# Redesigning a minibinder for a Methylobacterium Omp19 domain protein

The target was the alkaline proteinase inhibitor/outer membrane lipoprotein Omp19 domain-containing protein from Methylobacterium.

Target sequence, possibly a single domain: MKADEARASTVRTGAPRTYFVEDDPNKGCPSPSPACRGRAYLTDGDAVLSSRSAGGFTCTGFTNAKGVLTTGWLPTGALAALPETAVVPADLVGHWIGQDADLTITPGAGDALAVKGEASWGRSDARRGGEGPFHIGAVAGTARPENGVLAFTMGEDKTLPYAAGDPDDCRVRLWRRGPYLVVRDNNACGGANVSFTGLYARRSAAPPR

Starting binder sequence: MKKGVTVILEFHVDKIDEEIINKAEKLAYFLEKILSKPMRKKGFKIKSVDIYPLPGNTIRIEFRFRR

Predicted starting complex, target first:
């Protein structure tokens, strides 16, 4: 998914469930046919990150409160665009949970924010007794957001501006879309296949489930 | 000519389970931080940290550095 171009939308159908639609050209999917209906669904008010559209369907991403990502087609008519509002530094603060990564963003001096995060690849296989390795990565930096985007390069002993440093230094950009934090890295922030790139939900301090 | 250094830690545990994998991951992050500063002074950057659950209830952590 091209997160830089994606926009936030909510599901608005009036139905109890709005199902993702399969991406299977052999079955002629996506289409309105019941044969193309997936198992995963959303409910009204759920927020998605919407990207390209084709044939009456929009490619979307949804991350639940536990960081589990679901992607798929939704009918374009099921989506209501969320207004774009200016993002102030405080809007980035929080603990953010993604598929195989988490980030914590805290206030610093002035408008600066401190970012700390950890990511992995292959970890669930290792827990289940798999023989392959798992790989880890970490990011840390302090920077001021500019135009709603928090971006930096990890230098030797300090945070560098995003464009500075060596080509193979870890670089990260973070911004908000609706309830989500969107993150992109340059694939230099950890071991093999480790990436911070993804869609993150704010960890709730909500009432017990 | 590229030079590389791999630092390898192996340790035996009673049983590899979720708790031990979590502890190994936290140890790997901690040791990466401790190792990176002296290695950087010698011109090496961390390139990867990899954790291997191995037969015989053994865990290996590899820290790969390159110039």
């Amino acid at each position: 998914m091209k997160a830089d171009e994606a926009r936030a939308s909510t599901v608005r159908t009036g139905a109890p469930r709005t199902y993702f639609v399969e991406d299977d050209p052999n079955k002629g999917c996506p289409s309105p046919s019941p044969a193309c209906r997936g198992r995963a669904y959303l409910t009204d008010g759920d927020a998605v990150l919407s990207s390209r559209s084709a044939g009456g369907f929009t490619c979307t991403g949804f991350t639940n409160a536990k960081g589990v990502l679901t992607t798929g087609w939704l009918p374009t008519g099921a989506l209501a665009a969320l207004p774009e509002t200016a993002v102030v530094p405080a809007d980035l603060v929080g603990h953010w949970i993604g598929q195989d990564a988490d980030l914590t963003i805290t206030p610093g001096a002035g408008d600066a924010l401190a970012v700390k995060g950890e990511a992995s690849w292959g970890r669930s296989d290792a827990r289940r007794g798999g023989e392959g390795p798992f790989h880890i990565g970490a990011v840390a930096g302090t920077a001021r957001p500019e135009n709603g985007v928090l971006a930096f390069t990890m230098g030797e002993d300090k945070t560098l501006p995003y464009a500075a440093g060596d080509p193979d230094d870890c670089r990260v950009r973070l911004w908000r879309r609706g309830p989500y934090l969107v993150v992109r890295d340059n694939n230099a922030c950890g071991g093999a296949n480790v990436s911070f790139t993804g869609l993150y939900a704010r960890r709730s301090a909500a009432p017990p489930r | 000519m590229k030079k590389g250094v791999t630092v390898i830690l192996e340790f035996h545990v009673d049983k590899i389970d979720e708790e031990i994998i979590n502890k190994a991951e936290k140890l790997a992050y901690f040791l990466e931080k401790i190792l990176s500063k002296p290695m950087r002074k010698k011109g090496f950057k961390i390139k990867s940290v990899d954790i291997y659950p191995l037969p015989g209830n053994t865990i290996r952590i590899e820290f790969r550095f390159r110039r």

All structures and outcomes below were predicted by computer, and none was measured in an experiment.

## Trial 1: Y29→F

Relative to the starting design, Y29→F made the predicted interaction neither stronger nor weaker. The change removed a hydroxyl from an aromatic ring in the binder's first helix. Neither version could be placed reliably on the target, so there were no contacts to compare, and the starting design stayed.

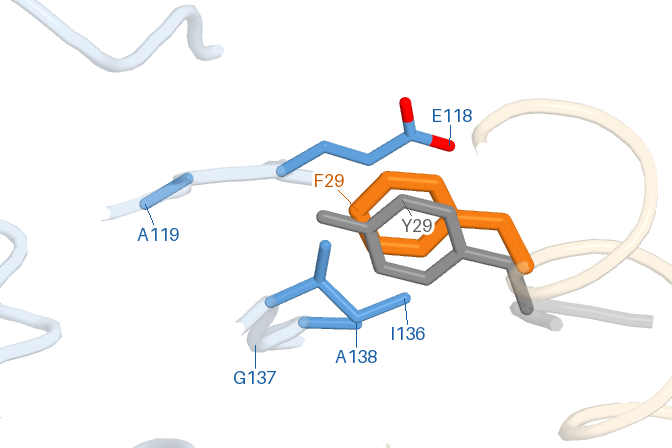
Y29→F, with the old side chain in gray, the new one in orange, and target residues E118, A119, I136, G137 and A138 in blue. In every panel, a dashed line is a polar contact in that particular model; a bond that most other predictions lack is treated as absent in the text.

## Trial 2: K47→R

The computed verdict on K47→R was that binding held steady. Arginine preserved the positive charge at this spot on the binder's second strand and grazed the target's G190 and G191, whereas the lysine had no dependable placement. The change was not kept.

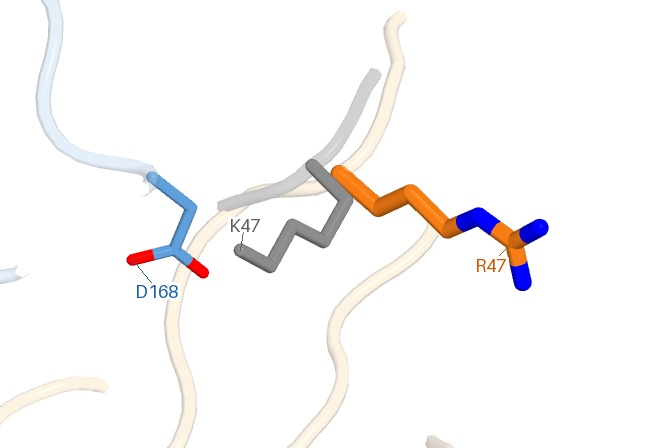
K47→R, shown with target residue D168.

## Trial 3: R66→Q

Predicted affinity was maintained after R66→Q. Removing this positive charge from the binder's third strand left its position on the target as uncertain as before, and the starting design remained the best so far.

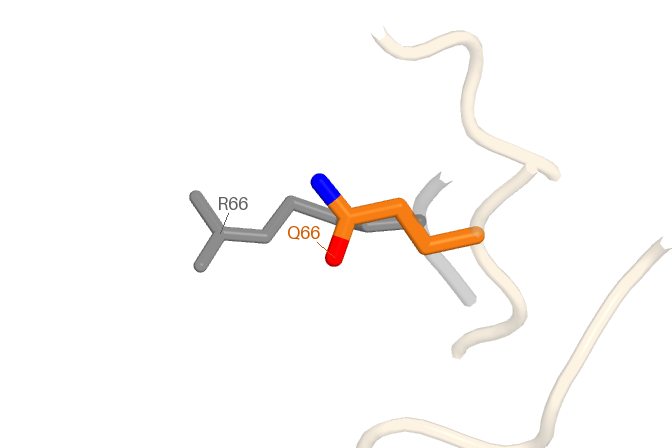
R66→Q, with no target residue near enough to be drawn.

## Trial 4: E25→L and D50→A

Together, E25→L and D50→A neither helped nor hurt modelled binding. They replaced acidic side chains in the first helix and second strand with nonpolar ones. No clear binding arrangement emerged, and both were set aside.

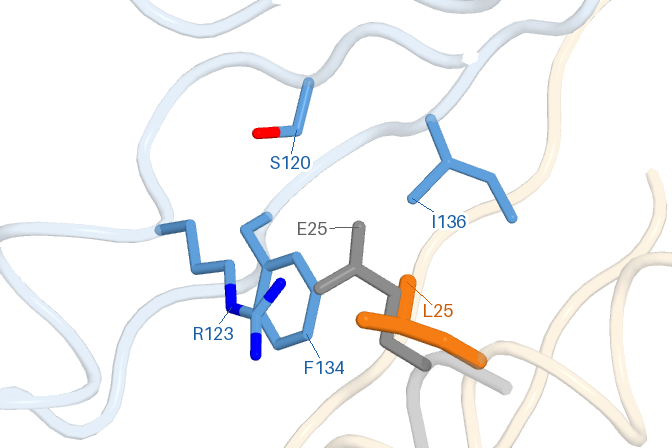
E25→L, shown with target residues S120, R123, F134 and I136.

## Trial 5: E18→D

Compared with the starting design, E18→D left the predicted interaction about as strong as before. This helix side chain became shorter but kept its negative charge. The binder still lacked a well-defined place on the target, and the change was dropped.

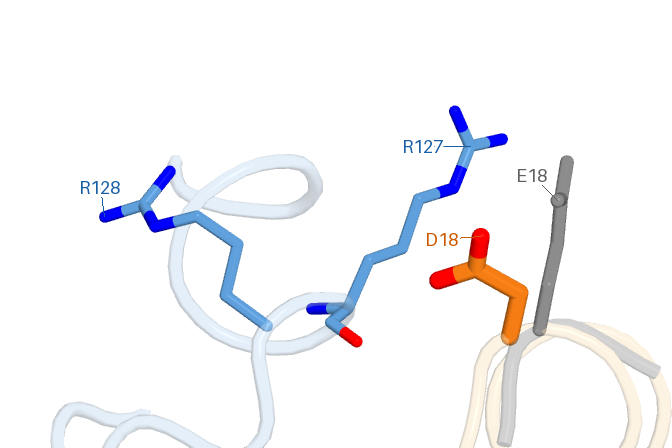
E18→D, shown with target residues R127 and R128.

## Trial 6: A28→L and V49→L

For A28→L with V49→L, the verdict was worse predicted binding. Both added nonpolar bulk, one on the first helix and one on the second strand. Crowding was a possible cause, but there were no reliable contacts to explain the loss or assign it to either leucine. The starting design stood.

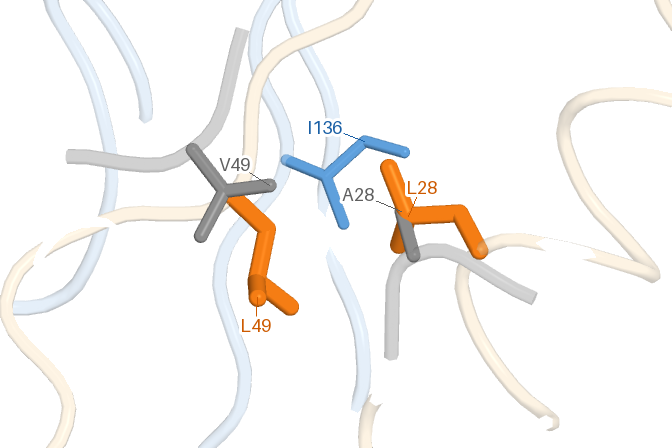
V49→L and A28→L, shown with target residue I136.

## Trial 7: Y29→F, E32→R and K47→R

Predicted affinity increased greatly after Y29→F, E32→R and K47→R were made together. The previously unsettled binder now took up a defined position. On its helix, F29 rested against the target's E118 and I136, and R32 against the target's A138. On its second strand, R47 brushed the target's G190.

The changes at positions 29 and 47 had each done little alone, which suggested that the gain needed R32, by itself or in combination. All three were carried forward in the new best design so far.

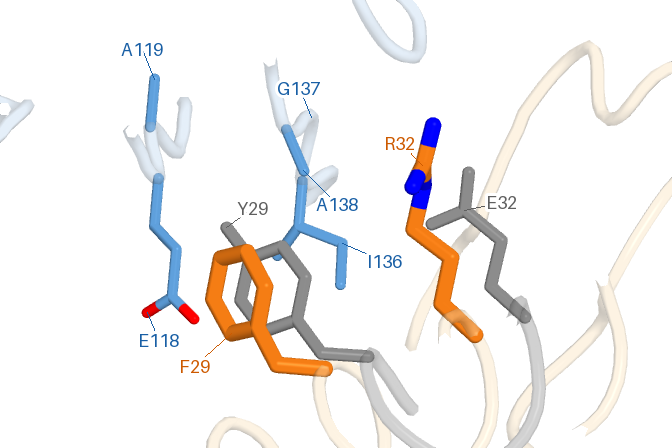
Y29→F and E32→R, shown with target residues E118, A119, I136, G137 and A138.

## Trial 8: R32→E

Relative to the best design so far, R32→E made the predicted interaction far weaker. Arginine had leaned on the target's A138, while glutamate found no lasting partner. The binder's P53 also lost touch with the target's G130. New contacts, from binder E25 to target I136 and from binder F29 to target G137 and A138, did not compensate.

This reversal isolated position 32 as important to the previous gain. Arginine may have offered better reach, or a charge better suited to a site with several acidic residues, although it formed no salt bridge with them. R32 stayed.

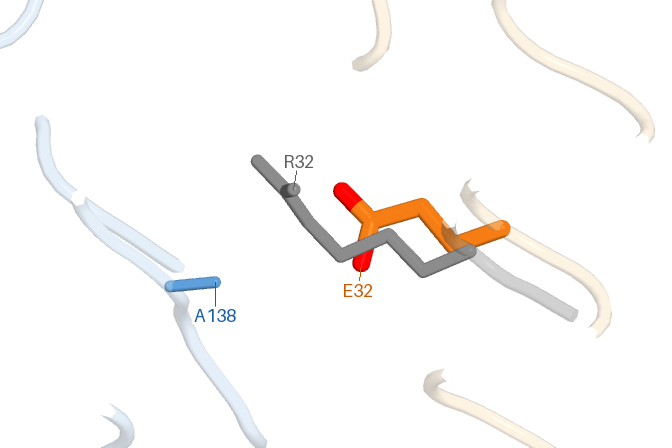
R32→E, shown with target residue A138.

## Trial 9: R32→P, R40→Y and I51→L

Against the best design so far, R32→P, R40→Y and I51→L made the modelled interaction much weaker. Proline gave up the contact with the target's A138, while tyrosine lay against the target's E156 as arginine had. The binder's L51 kept the backbone hydrogen bond and packing with the target's F134 but no longer reached its I136.

Binder N22 gained a hydrogen bond to target R127, and binder K37 a salt bridge to target D157, but binder I21 and P53 parted from target R123 and G130, respectively. Proline tends to disrupt helices, making it a plausible culprit, though its effect was not isolated. All three changes were discarded.

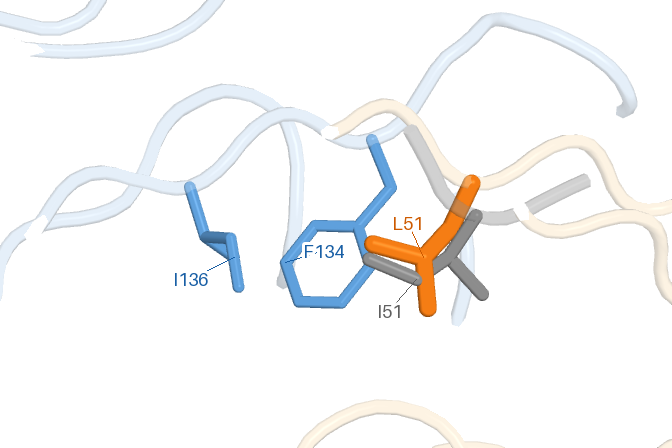
I51→L, shown with target residues F134 and I136.

## Trial 10: D50→S

The computed verdict on D50→S was improved binding. Aspartate on the second strand had both pressed against the target's H135 and hydrogen-bonded to it. Serine kept just the hydrogen bond, and elsewhere the binder's K37 settled against the target's D157.

A small, neutral hydroxyl may have satisfied the histidine without the cost of drawing a charged group away from water. S50 became part of the best design so far.

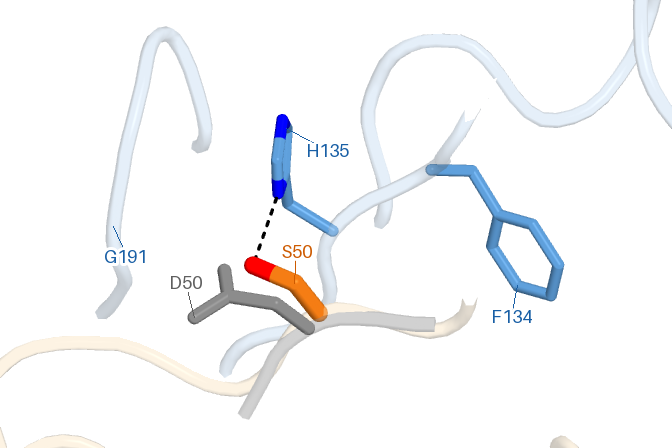
D50→S, shown with target residues F134, H135 and G191.

## Trial 11: I21→L

Expected affinity was maintained following I21→L. Isoleucine on the helix had sat against the target's R123 and F134, whereas leucine, equal in size but differently branched, only skimmed them. The looser fit seemed tolerable in this design but offered no advantage, so I21 was retained.

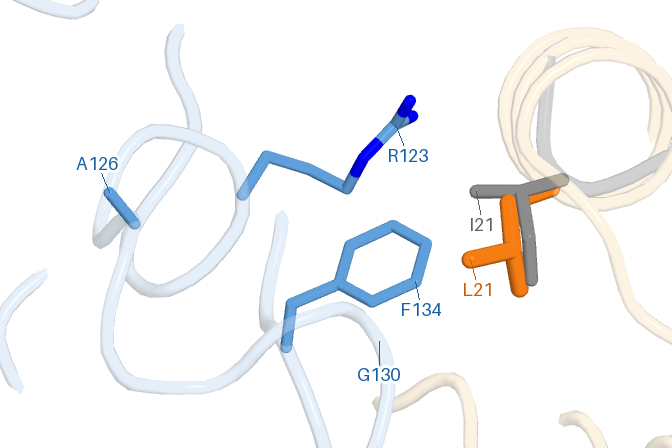
I21→L, shown with target residues R123, A126, G130 and F134.

## Trial 12: E18→S and N22→D

The pairing of E18→S and N22→D helped predicted binding. The binder's N22 had hydrogen-bonded to the target's R123. Aspartate instead formed salt bridges with the target's R123 and R127 and nestled against the latter. At binder position 18, glutamate had made no persistent contact, but serine also met R127. Nearby, binder I21 gained contact with target A126 and R127, while binder K37 left target D157.

A negative charge beside these arginines was a natural match, and the smaller serine may have let the target's helix come closer. Their separate contributions were unknown, and both were carried forward.

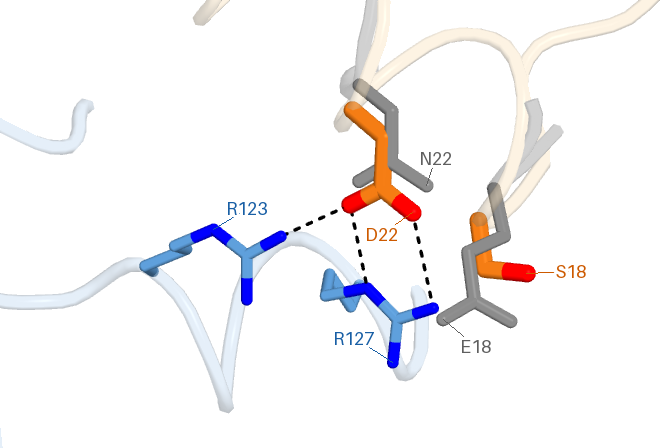
N22→D and E18→S, shown with target residues R123 and R127.

## Trial 13: F29→L

Relative to the updated best design so far, F29→L weakened the predicted interaction. Phenylalanine had spanned the target's E118, I136 and A138, and leucine fell short of A138. The design fared worse even though binder E25 gained contact with target I136 and the like charges of binder K33 and target K116 moved apart. The broad, flat ring probably covered this stretch of the target's strands better, and F29 was kept.

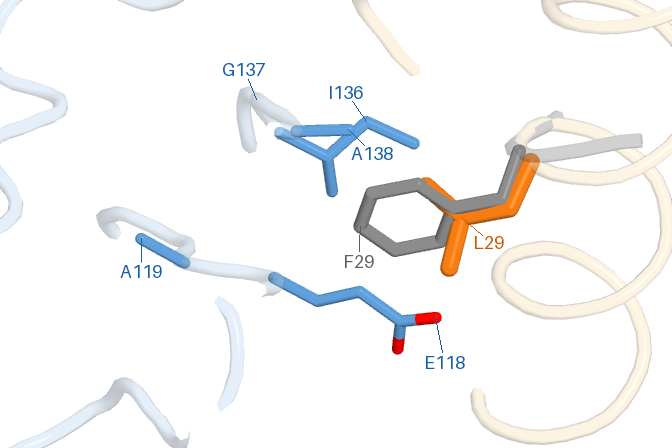
F29→L, shown with target residues E118, A119, I136, G137 and A138.

## Trial 14: E25→M

For E25→M, the modelled verdict was steady binding. Both side chains reached from the binder's helix to the target's R123 and F134. Methionine gave up the salt bridge to R123 and added a nonpolar contact with the target's I136. The trade appeared roughly even, so E25 remained.

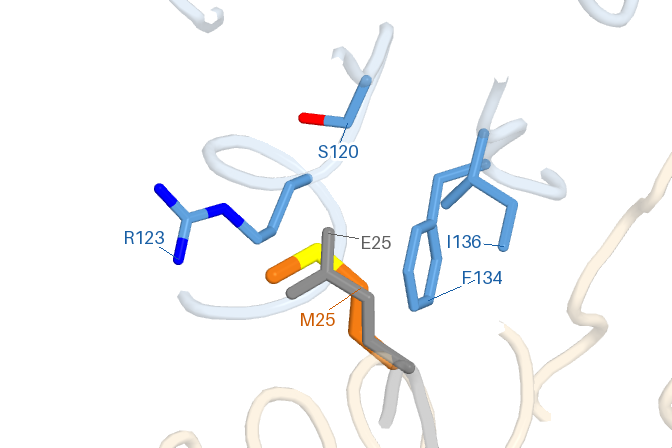
E25→M, shown with target residues S120, R123, F134 and I136.

## Trial 15: I21→D and V49→M

Predicted affinity decreased sharply following I21→D and V49→M. Aspartate still touched the target's F134 but lost isoleucine's contacts with its A126 and R127. The binder's S18 and D22 also let go of R127, salt bridge included.

Methionine preserved valine's backbone hydrogen bond and packing with the target's I136 and extended to its G137. Binder E25 and F29 gained contact with those same residues, respectively, but E25 also came close to the negatively charged target E118. Putting a charge in a nonpolar position may have loosened the hold on the target's helix, though methionine could have contributed. Neither change was kept.

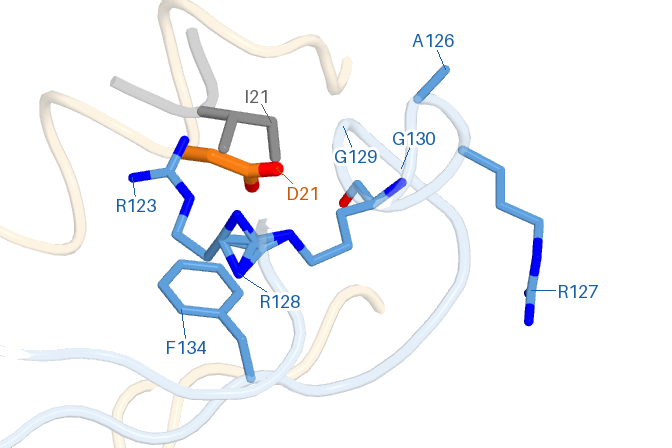
I21→D, shown with target residues including R123, A126, R127 and F134.

## Trial 16: A28→V and S50→A

Combining A28→V and S50→A hurt predicted binding badly. Beforehand, the binder's A28 had lightly touched the target's I136, and its S50 had hydrogen-bonded to the target's H135. Afterward, the binder could no longer be positioned with confidence.

Alanine lacks serine's hydroxyl, and valine is bulkier than alanine and less comfortable in a helix. Either could have mattered, and both changes were rejected.

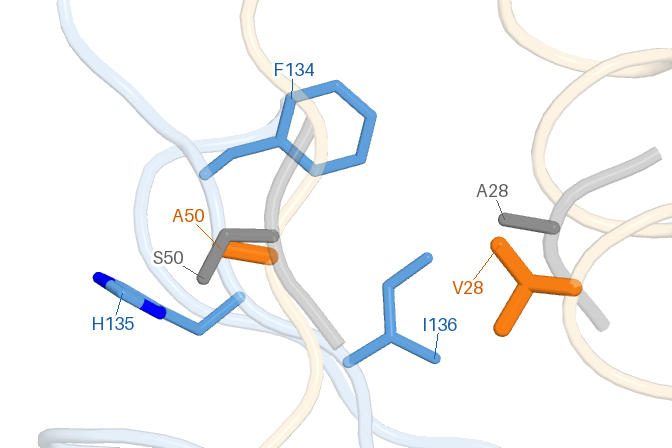
S50→A and A28→V, shown with target residues F134, H135 and I136.

## Trial 17: I21→L and P38→E

Compared with the best design so far, I21→L and P38→E made the computed interaction weaker. Leucine exchanged isoleucine's packing against the target's A126, R127 and F134 for glancing contact with its R123 and F134. Binder S18 and D22 stopped resting on target R127, as did binder E25 on target R123. In return, S18 gained a backbone hydrogen bond to R123, and E25 met target I136.

Neither residue at binder position 38 engaged the target consistently. Leucine had been tolerated before S18 and D22 arrived, so its shape may have mattered more beside them, or E38 may have acted indirectly. The pair was dropped.

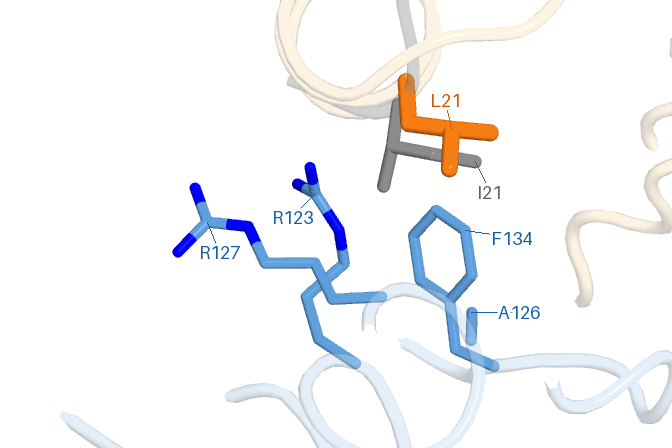
I21→L, shown with target residues R123, A126, R127 and F134.

## The final design

The overall best design came from trial 12 and carried E18→S, N22→D, Y29→F, E32→R, K47→R and D50→S. It was predicted to bind far better than the starting design, through a confidently modelled interface.

Final binder sequence: MKKGVTVILEFHVDKIDSEIIDKAEKLAFFLRKILSKPMRKKGFKIRSVSIYPLPGNTIRIEFRFRR

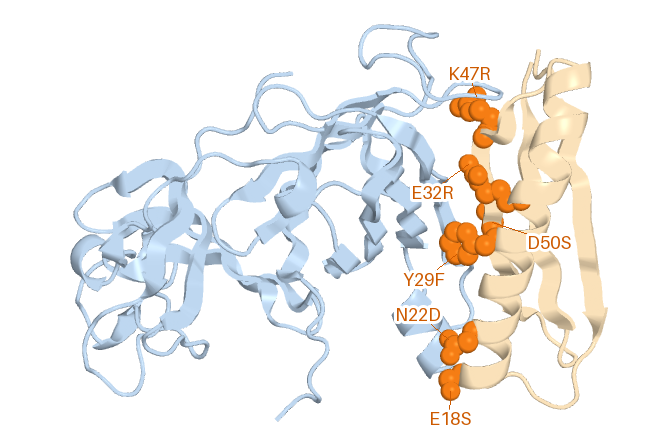
The whole final complex, with the target in pale blue, the binder in pale orange, and side chains that differ from the start as orange spheres.

## What this target wants from a binder

The predictions favored a binder that paired a strand with the target and laid a helix alongside. On the strand, binder V49 and I51 made backbone hydrogen bonds and nonpolar contacts with target I136 and F134, respectively. Between them, a small, neutral serine at position 50 suited target H135 better than aspartate. Binder K45 also formed salt bridges with target D166, D168 and D169, and binder Y52 and P53 rested on target P133 and E131, although these positions were never varied.

On the binder's helix, the clearest predicted preferences were for arginine over glutamate at 32, beside target A138, and for phenylalanine over leucine at 29, across target E118, I136 and A138. Facing the target's R123 and R127, the favored combination was a small serine at 18, a nonpolar isoleucine at 21 and an acidic aspartate at 22. Binder position 25 accepted either glutamate or methionine.

The predictions argued against reversing the charge at 32 or giving up the ring at 29. They also cautioned against proline at 32, a charge at 21, extra bulk at 28 or 49, and losing the hydrogen bond at 50, though those warnings were less certain because each came from changes made in combination.